# Mutating a minibinder against an F420-dependent oxidoreductase

A methionine sits in a loop of the target, its flexible, oily side chain close in sequence to a tyrosine and a pair of aspartates. The target is a PPOX class F420-dependent oxidoreductase of the TIGR03618 family, and the design facing it is a 64-residue minibinder. All structures and binding outcomes here are computed predictions, not laboratory measurements.

Target sequence: MSVEFTAAVASILDAPEFATLATLQPDGQPQLSVVWLARDGDDLLMSTVKGRQKHRNLGRDPRATVLVYPKANPYSYVEVRGTVTMTEEGGRELIDRLNLQYTGGDRYTMDDGSDNVRVVIRLTPSKVIAL

Starting binder: GREPSEQETEDIIELAMGYIKILGLDSSEKSEPVRRTAKKLFSLFRKGMTVQELKNMLDEELDI

The predicted pose of the binder on its target:
Amino acid sequence: MSVEFTAAVASILDAPEFATLATLQPDGQPQLSVVWLARDGDDLLMSTVKGRQKHRNLGRDPRATVLVYPKANPYSYVEVRGTVTMTEEGGRELIDRLNLQYTGGDRYTMDDGSDNVRVVIRLTPSKVIAL
Amino acid sequence: GREPSEQETEDIIELAMGYIKILGLDSSEKSEPVRRTAKKLFSLFRKGMTVQELKNMLDEELDI
Repeated sequence: MSVEFTAAVASILDAPEFATLATLQPDGQPQLSVVWLARDGDDLLMSTVKGRQKHRNLGRDPRATVLVYPKANPYSYVEVRGTVTMTEEGGRELIDRLNLQYTGGDRYTMDDGSDNVRVVIRLTPSKVIAL
Repeated sequence: GREPSEQETEDIIELAMGYIKILGLDSSEKSEPVRRTAKKLFSLFRKGMTVQELKNMLDEELDI
């Protein structure tokens, strides 16, 4: 049985606010990074690149936490805890979708010419905490 | 280290503008964030980094 987002929570999750993703290092230390966030129904989507620290962390331990809030009112925050699955399928499409949502630009160009393999991070929520 | 060509100069400025746009800041060419970023990128270029290496570095720093 999946966790559902209220309309208020969904509104924050759907806005182009910068989110913080927490993953677990091998020794249990949280590793934090700033990410772009998109929603797919009751799941959260984020992009990574194969071999980055967060990709390695999530491959070993799929537990993740996302924190996001409106810049104008950080106490209207949303914390989402859950587990991650990852796939390379759709990775380019996702980073381009996120780029459009956050910058208004047609596609993400900062990894043009690189060997990057884009990976879709899909977080399935187990708990949602909002003020 | 060497001076960038005219094309490399344009590429580095465009790279700085694109990077600042991703950060959600004023990405116009004359904006303070773009000028500061471009200055850093030119310094790294003169120390021996290629334009492609600069782009890759920025993408890894963004980690998006």

That methionine is target M110, and the binder surrounds it with L15, Y19 and I22 from helix 1 and K55, L58, D59 and L62 from helix 3. Nearby, the target offers aromatic W36 and Y108 and positively charged R52, K54 and R118. Each trial mutates the parent sequence, meaning the best design so far, and is compared with it.

## Trial 1: D59H and D63W

Do D59H and D63W strengthen predicted binding to the target?

Result: No, predicted binding gets much weaker. In the parent sequence, D59 forms salt bridges with target R52 and R118, while D63, in the binder's tail, pairs with target R52 and K54. The mutant cannot be placed reliably on the target. Lost charge or added bulk could be responsible, at either position.

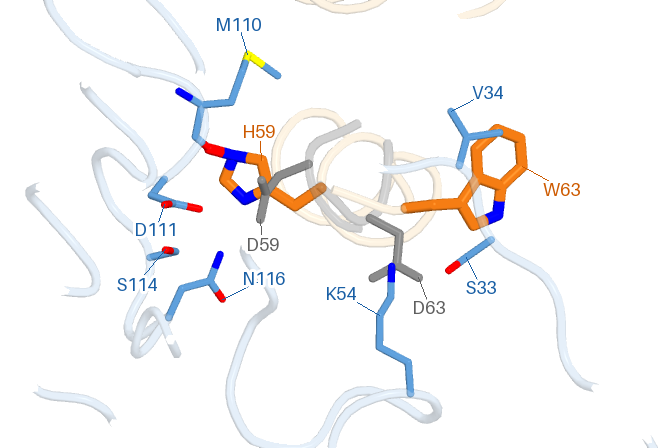
Binder mutations D59H and D63W, with old side chains gray, new ones orange, and target residues including K54, M110 and D111 blue. The close-ups each come from a single predicted structure, whose polar contacts are dashed; the description keeps to bonds found in a majority of the models.

## Trial 2: Q52Y

Is the effect of Q52Y on predicted affinity positive, negative, or null?

Result: Strongly negative in the model. Binder Q52, on helix 3, hydrogen-bonds to the backbone of target D112 and rests against G113. Tyrosine lies against target G113 and S114 without that bond, which passes to binder K55. A slim amide may suit this loop better than a ring.

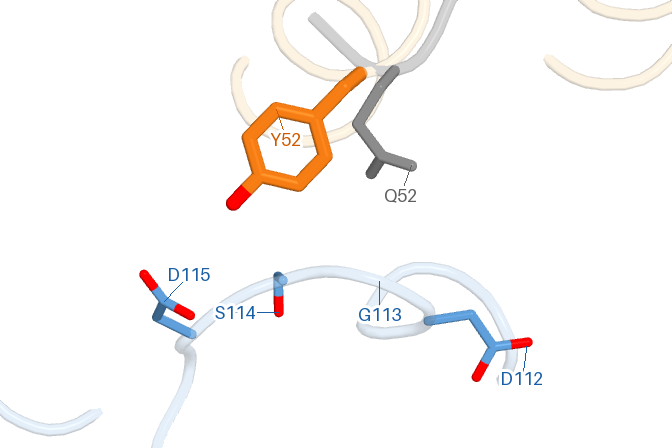
Binder mutation Q52Y beside target D112, G113 and S114.

## Trial 3: K55R and L62F

Plainly put, are K55R and L62F expected to help or harm binding?

Result: They harm predicted binding badly. Both original helix 3 residues touch target M110, and the mutant has no dependable modelled position. The larger replacements may crowd the methionine, although neither is tested alone.

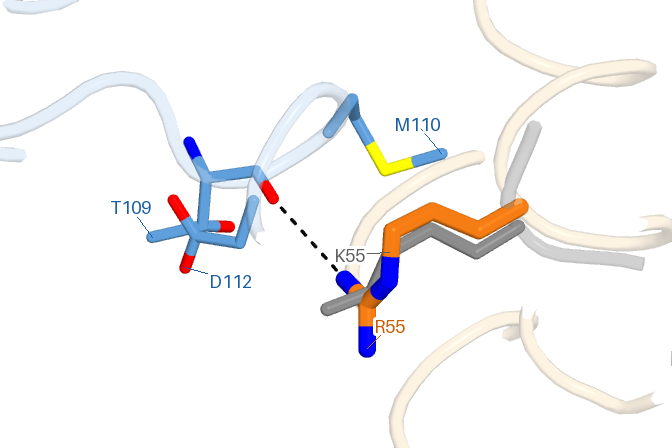
Binder mutation K55R beside target T109, M110 and D112.

## Trial 4: I22M and L58I

Is the binder predicted to bind better with I22M and L58I?

Result: No, much worse. Binder M22 touches target W36, Y108 and M110 just as isoleucine does, and binder I58 still meets M110. However, binder L62 loses its contact with M110. The new shapes may disturb neighbouring packing even though both residues remain hydrophobic.

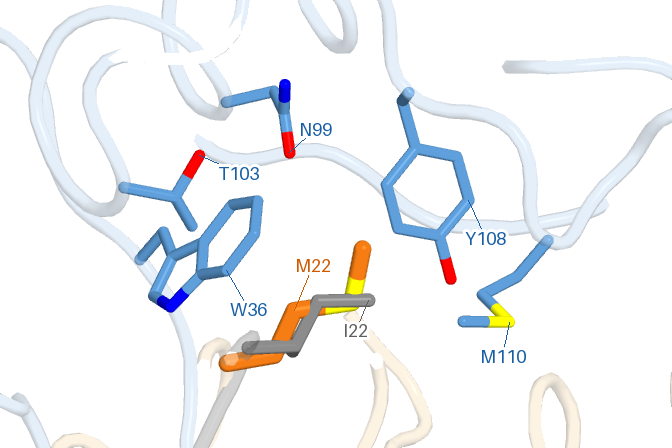
Binder mutation I22M beside target W36, Y108 and M110.

## Trial 5: K21S and D63E

Do K21S and D63E strengthen the modelled binding?

Result: No, modelled binding gets far weaker. On helix 1, binder K21 leans on target T103, which serine hardly reaches. Binder E63 keeps the backbone hydrogen bond to target K54 but loses the salt bridges with R52 and K54. Keeping a charge does not guarantee keeping its partners, though either mutation could contribute to the decline.

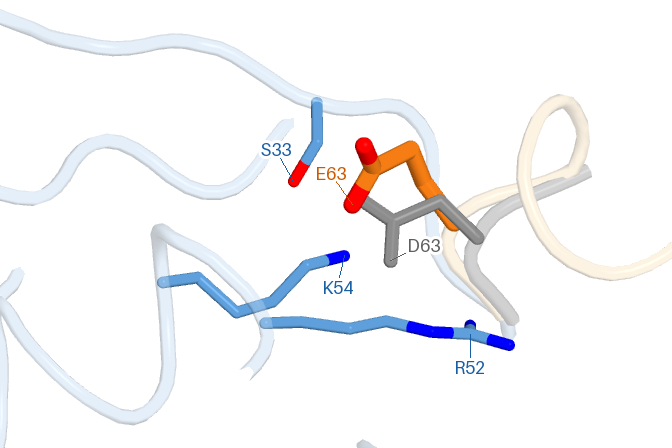
Binder mutation D63E beside target S33, R52 and K54.

## Trial 6: I22V and D63Y

Is the combined effect of I22V and D63Y on computed affinity positive, negative, or null?

Result: Negative, by a wide computed margin. Valine shortens the binder side chain facing target W36, Y108 and M110, while tyrosine removes the charge facing target R52 and K54. The modelled complex is too uncertain to show which matters more.

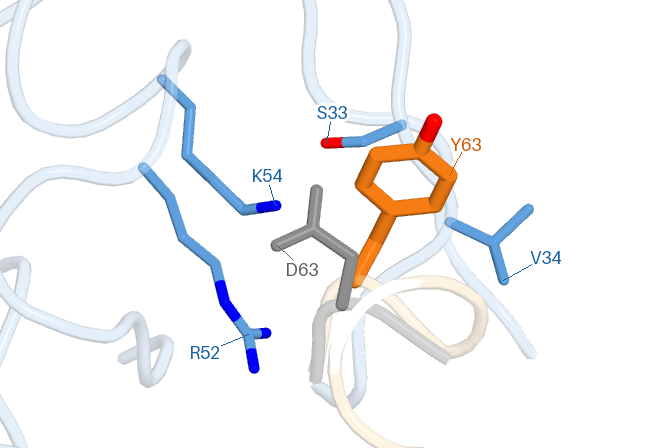
Binder mutation D63Y beside target S33, V34, R52 and K54.

## Trial 7: E60Q and L62Y

In plain terms, do E60Q and L62Y help or harm predicted binding?

Result: They harm it greatly. On helix 3, binder E60 only grazes target R52, while binder L62 sits against target M110. A larger, more polar tyrosine may fit poorly there, but no trustworthy arrangement emerges to confirm this or to clear E60Q.

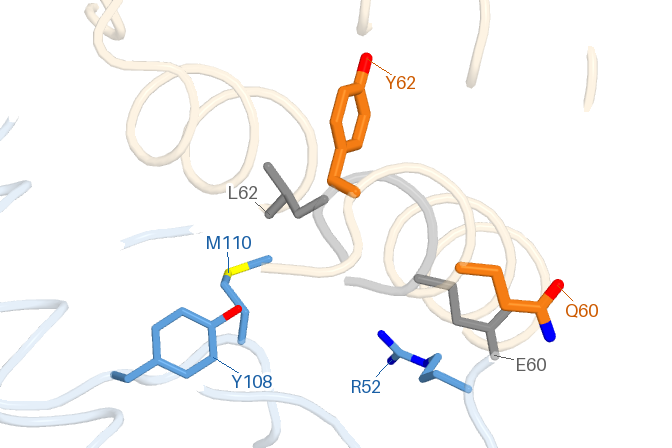
Binder mutations L62Y and E60Q beside target R52, Y108 and M110.

## Trial 8: K55E and E60G

Is the binder expected to hold the target better with K55E and E60G?

Result: No, far worse, and its placement becomes uncertain. Binder K55 lies along target M110, so a glutamate there might be repelled by target D111 and D112. Glycine at binder position 60 could also loosen helix 3.

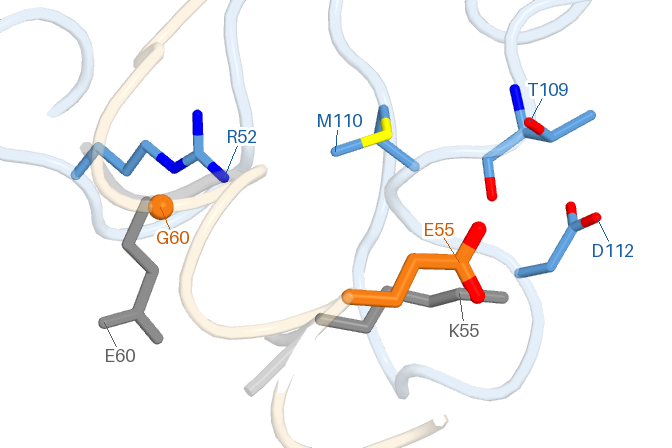
Binder mutations K55E and E60G beside target R52, M110 and D112.

## Trial 9: I22T

Does I22T strengthen predicted binding?

Result: No, predicted binding stays about the same, and the parent sequence is kept. The smaller, more polar threonine still touches target W36 but gives up target Y108 and M110. This suggests that those particular contacts from binder position 22 are dispensable.

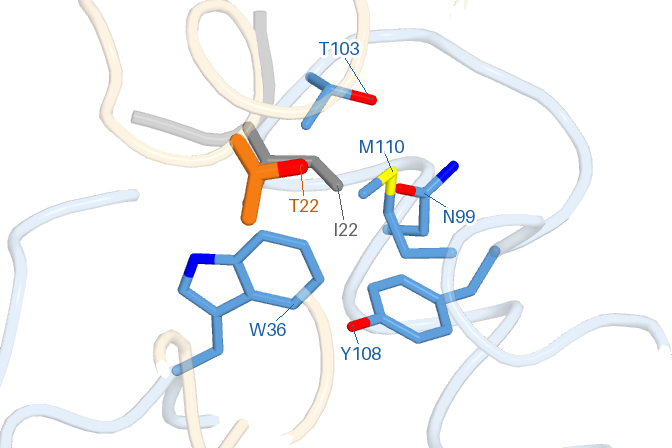
Binder mutation I22T beside target W36, Y108 and M110.

## Trial 10: D63Y

Is the effect of D63Y alone on modelled affinity positive, negative, or null?

Result: Sharply negative in the prediction. The tyrosine hydrogen-bonds to target Q31 and the backbone of Q53, rests against target S33, R52 and K54, and keeps the backbone bond to K54. These contacts apparently cannot replace the aspartate's salt bridges. This mutation could be enough to account for trial 6.

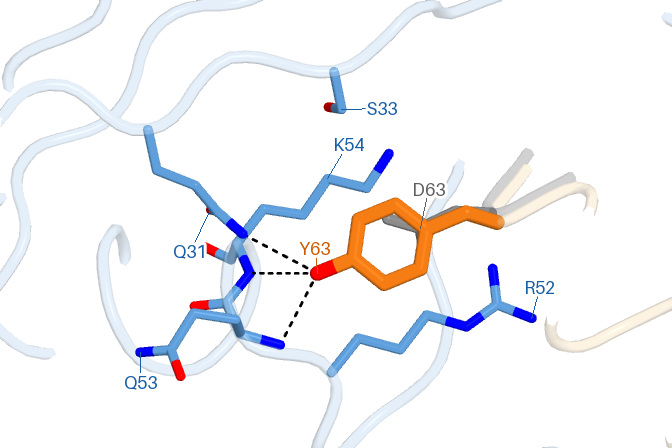
Binder mutation D63Y beside target Q31, S33, R52, Q53 and K54.

## Trial 11: L58R and D59L

Simply put, do L58R and D59L help or harm computed binding?

Result: They harm it severely, leaving no credible model of the complex. Arginine brings a charge to a binder position that touches target M110. Leucine cannot reproduce binder D59's salt bridges or its hydrogen bonds to target Y108 and N116. Either mismatch is a plausible cause.

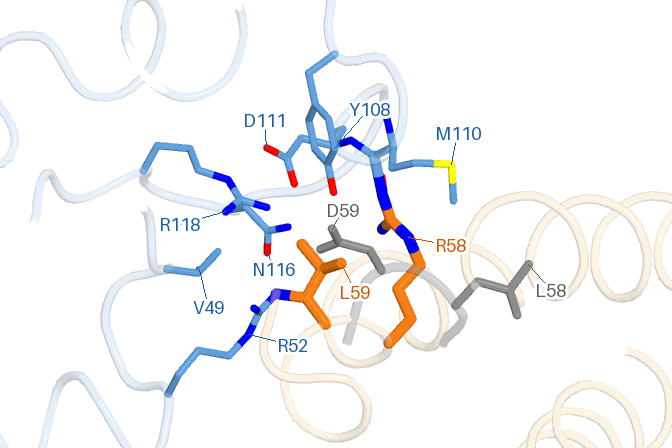
Binder mutations D59L and L58R beside target R52, Y108, M110 and R118.

## Trial 12: K21S

Does the model have the binder binding better with K21S alone?

Result: No, worse. Serine scarcely brushes target T103, so lysine's long side chain probably supplies useful packing. The decline is smaller than in trial 5, suggesting that D63E adds a cost of its own there.

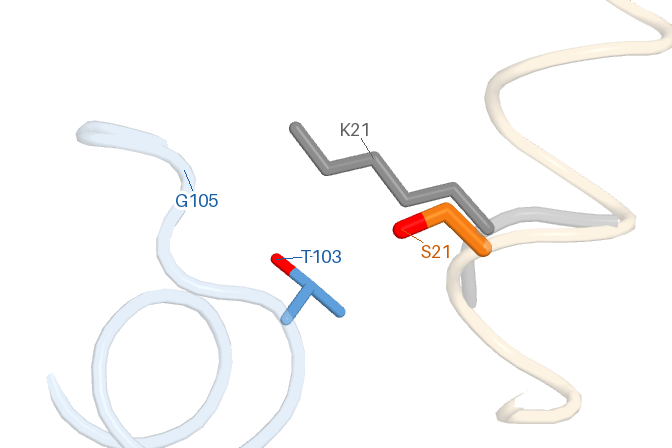
Binder mutation K21S beside target T103 and G105.

## Trial 13: Q52L and D63A

Are Q52L and D63A predicted to strengthen binding?

Result: No, predicted binding gets much weaker. Leucine cannot make binder Q52's hydrogen bond to the target D112 backbone, and alanine cannot form salt bridges with target R52 and K54. Both losses may matter, but the mutant's position is too doubtful to read contacts from.

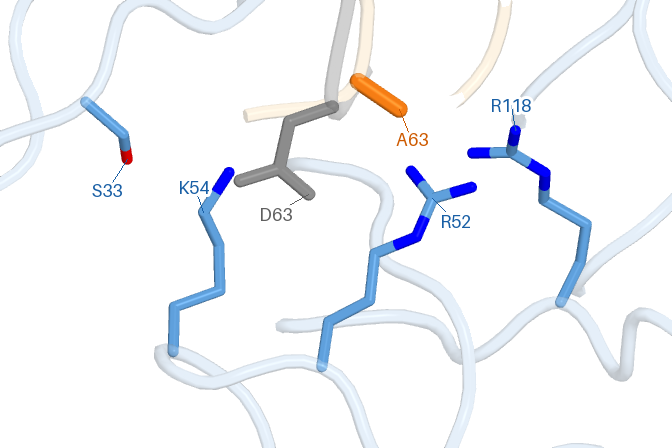
Binder mutation D63A beside target R52, K54 and R118.

## Trial 14: G18I

Is the effect of G18I on expected affinity positive, negative, or null?

Result: Positive in the model, and G18I joins the parent sequence. Binder G18, on helix 1, has no lasting contact with the target, whereas isoleucine reaches target M110. It probably fills a gap beside the methionine with hydrophobic surface, and replacing glycine may also steady the helix.

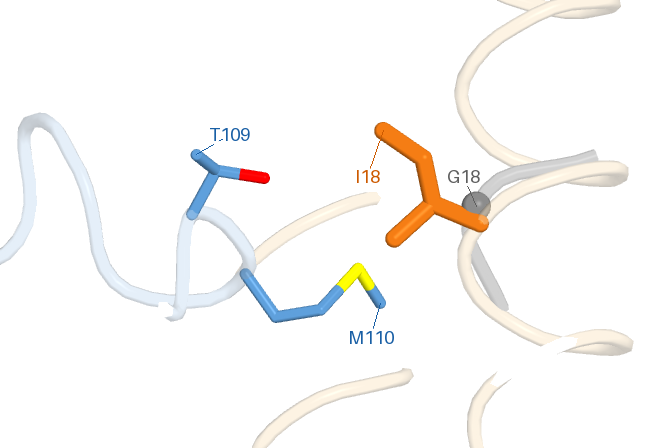
Binder mutation G18I beside target T109 and M110.

## Trial 15: S28R and D59N

Plainly, do S28R and D59N help or harm predicted binding?

Result: They help, and both enter the parent sequence. Binder position 28, in a loop, makes no consistent target contact before or after. Binder N59 gives up the salt bridges with target R52 and R118 and the hydrogen bond to N116, but keeps its bond to target Y108 and its contact with M110. It now also rests against Y108 and hydrogen-bonds to target D111 and the M110 backbone. Binder I22 loses touch with target Y108.

Aspartate at binder position 59 sits close to the like charge of target D111, so the neutral amide plausibly turns a repulsion into a hydrogen bond. Neither mutation is tested alone, however, so the credit belongs to the pair.

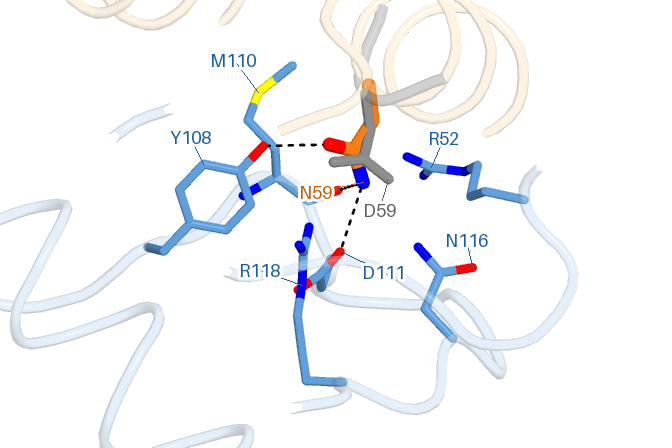
Binder mutation D59N beside target R52, Y108, M110, D111 and R118.

## Trial 16: N59T

Is the binder predicted to bind better with N59T?

Result: No, far worse, so the parent sequence keeps N59. Threonine retains the hydrogen bond to the target M110 backbone but loses the bonds to Y108 and D111 and the packing against Y108 and M110. Its short, branched side chain probably cannot span these partners. A new bond from binder K21 to the target T103 backbone does not appear to compensate.

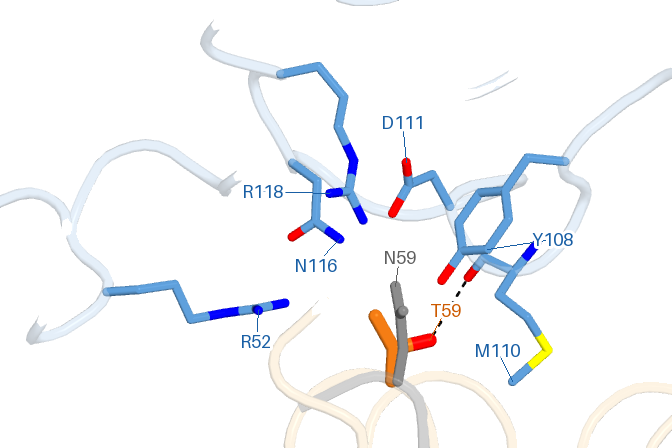
Binder mutation N59T beside target Y108, M110 and D111.

## The design with G18I, S28R and D59N

The best design overall comes from trial 15. Its predicted binding is far better than that of the starting binder, and its interface is modelled with confidence.

Final binder: GREPSEQETEDIIELAMIYIKILGLDSREKSEPVRRTAKKLFSLFRKGMTVQELKNMLNEELDI

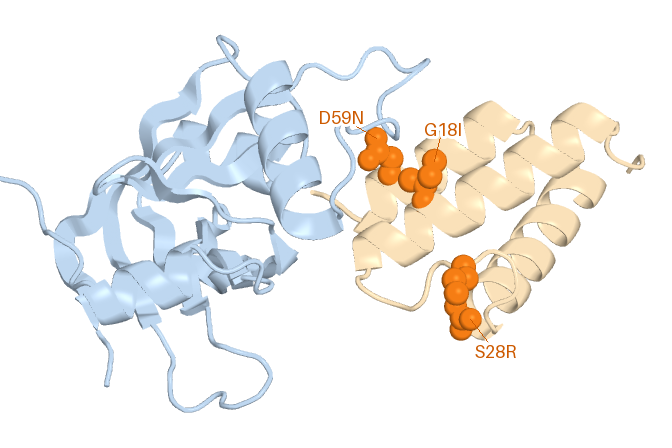
The whole final complex, with the target pale blue, the binder pale orange, and the side chains from G18I, S28R and D59N as orange spheres.

## What this target wants from a binder

The predictions favor hydrophobic packing around target M110, supplied by binder L15, I18, I22 and the long side chain of K55. Binder position 22 also meets target W36 and tolerates threonine. Binder L58 and L62 are not among the final contacts, but every pair of mutations involving either fares poorly, so change them cautiously.

At binder position 59, the favored design has an asparagine that bonds to target Y108, D111 and the M110 backbone. Avoid threonine there; histidine and leucine also fare badly, though only tested alongside other mutations. The predictions further favor glutamine at binder position 52 for the target D112 backbone, and lysine over serine at position 21 for target T103.

In the binder's tail, I64 rests against target W36 and bonds through its backbone to R118, while position 63 is best left as an aspartate paired with target R52 and K54. Avoid trading the polar contacts of binder Q52 or D63 for aromatic bulk: in these predictions, well-placed hydrogen bonds and salt bridges there appear to be worth more than extra touching surface.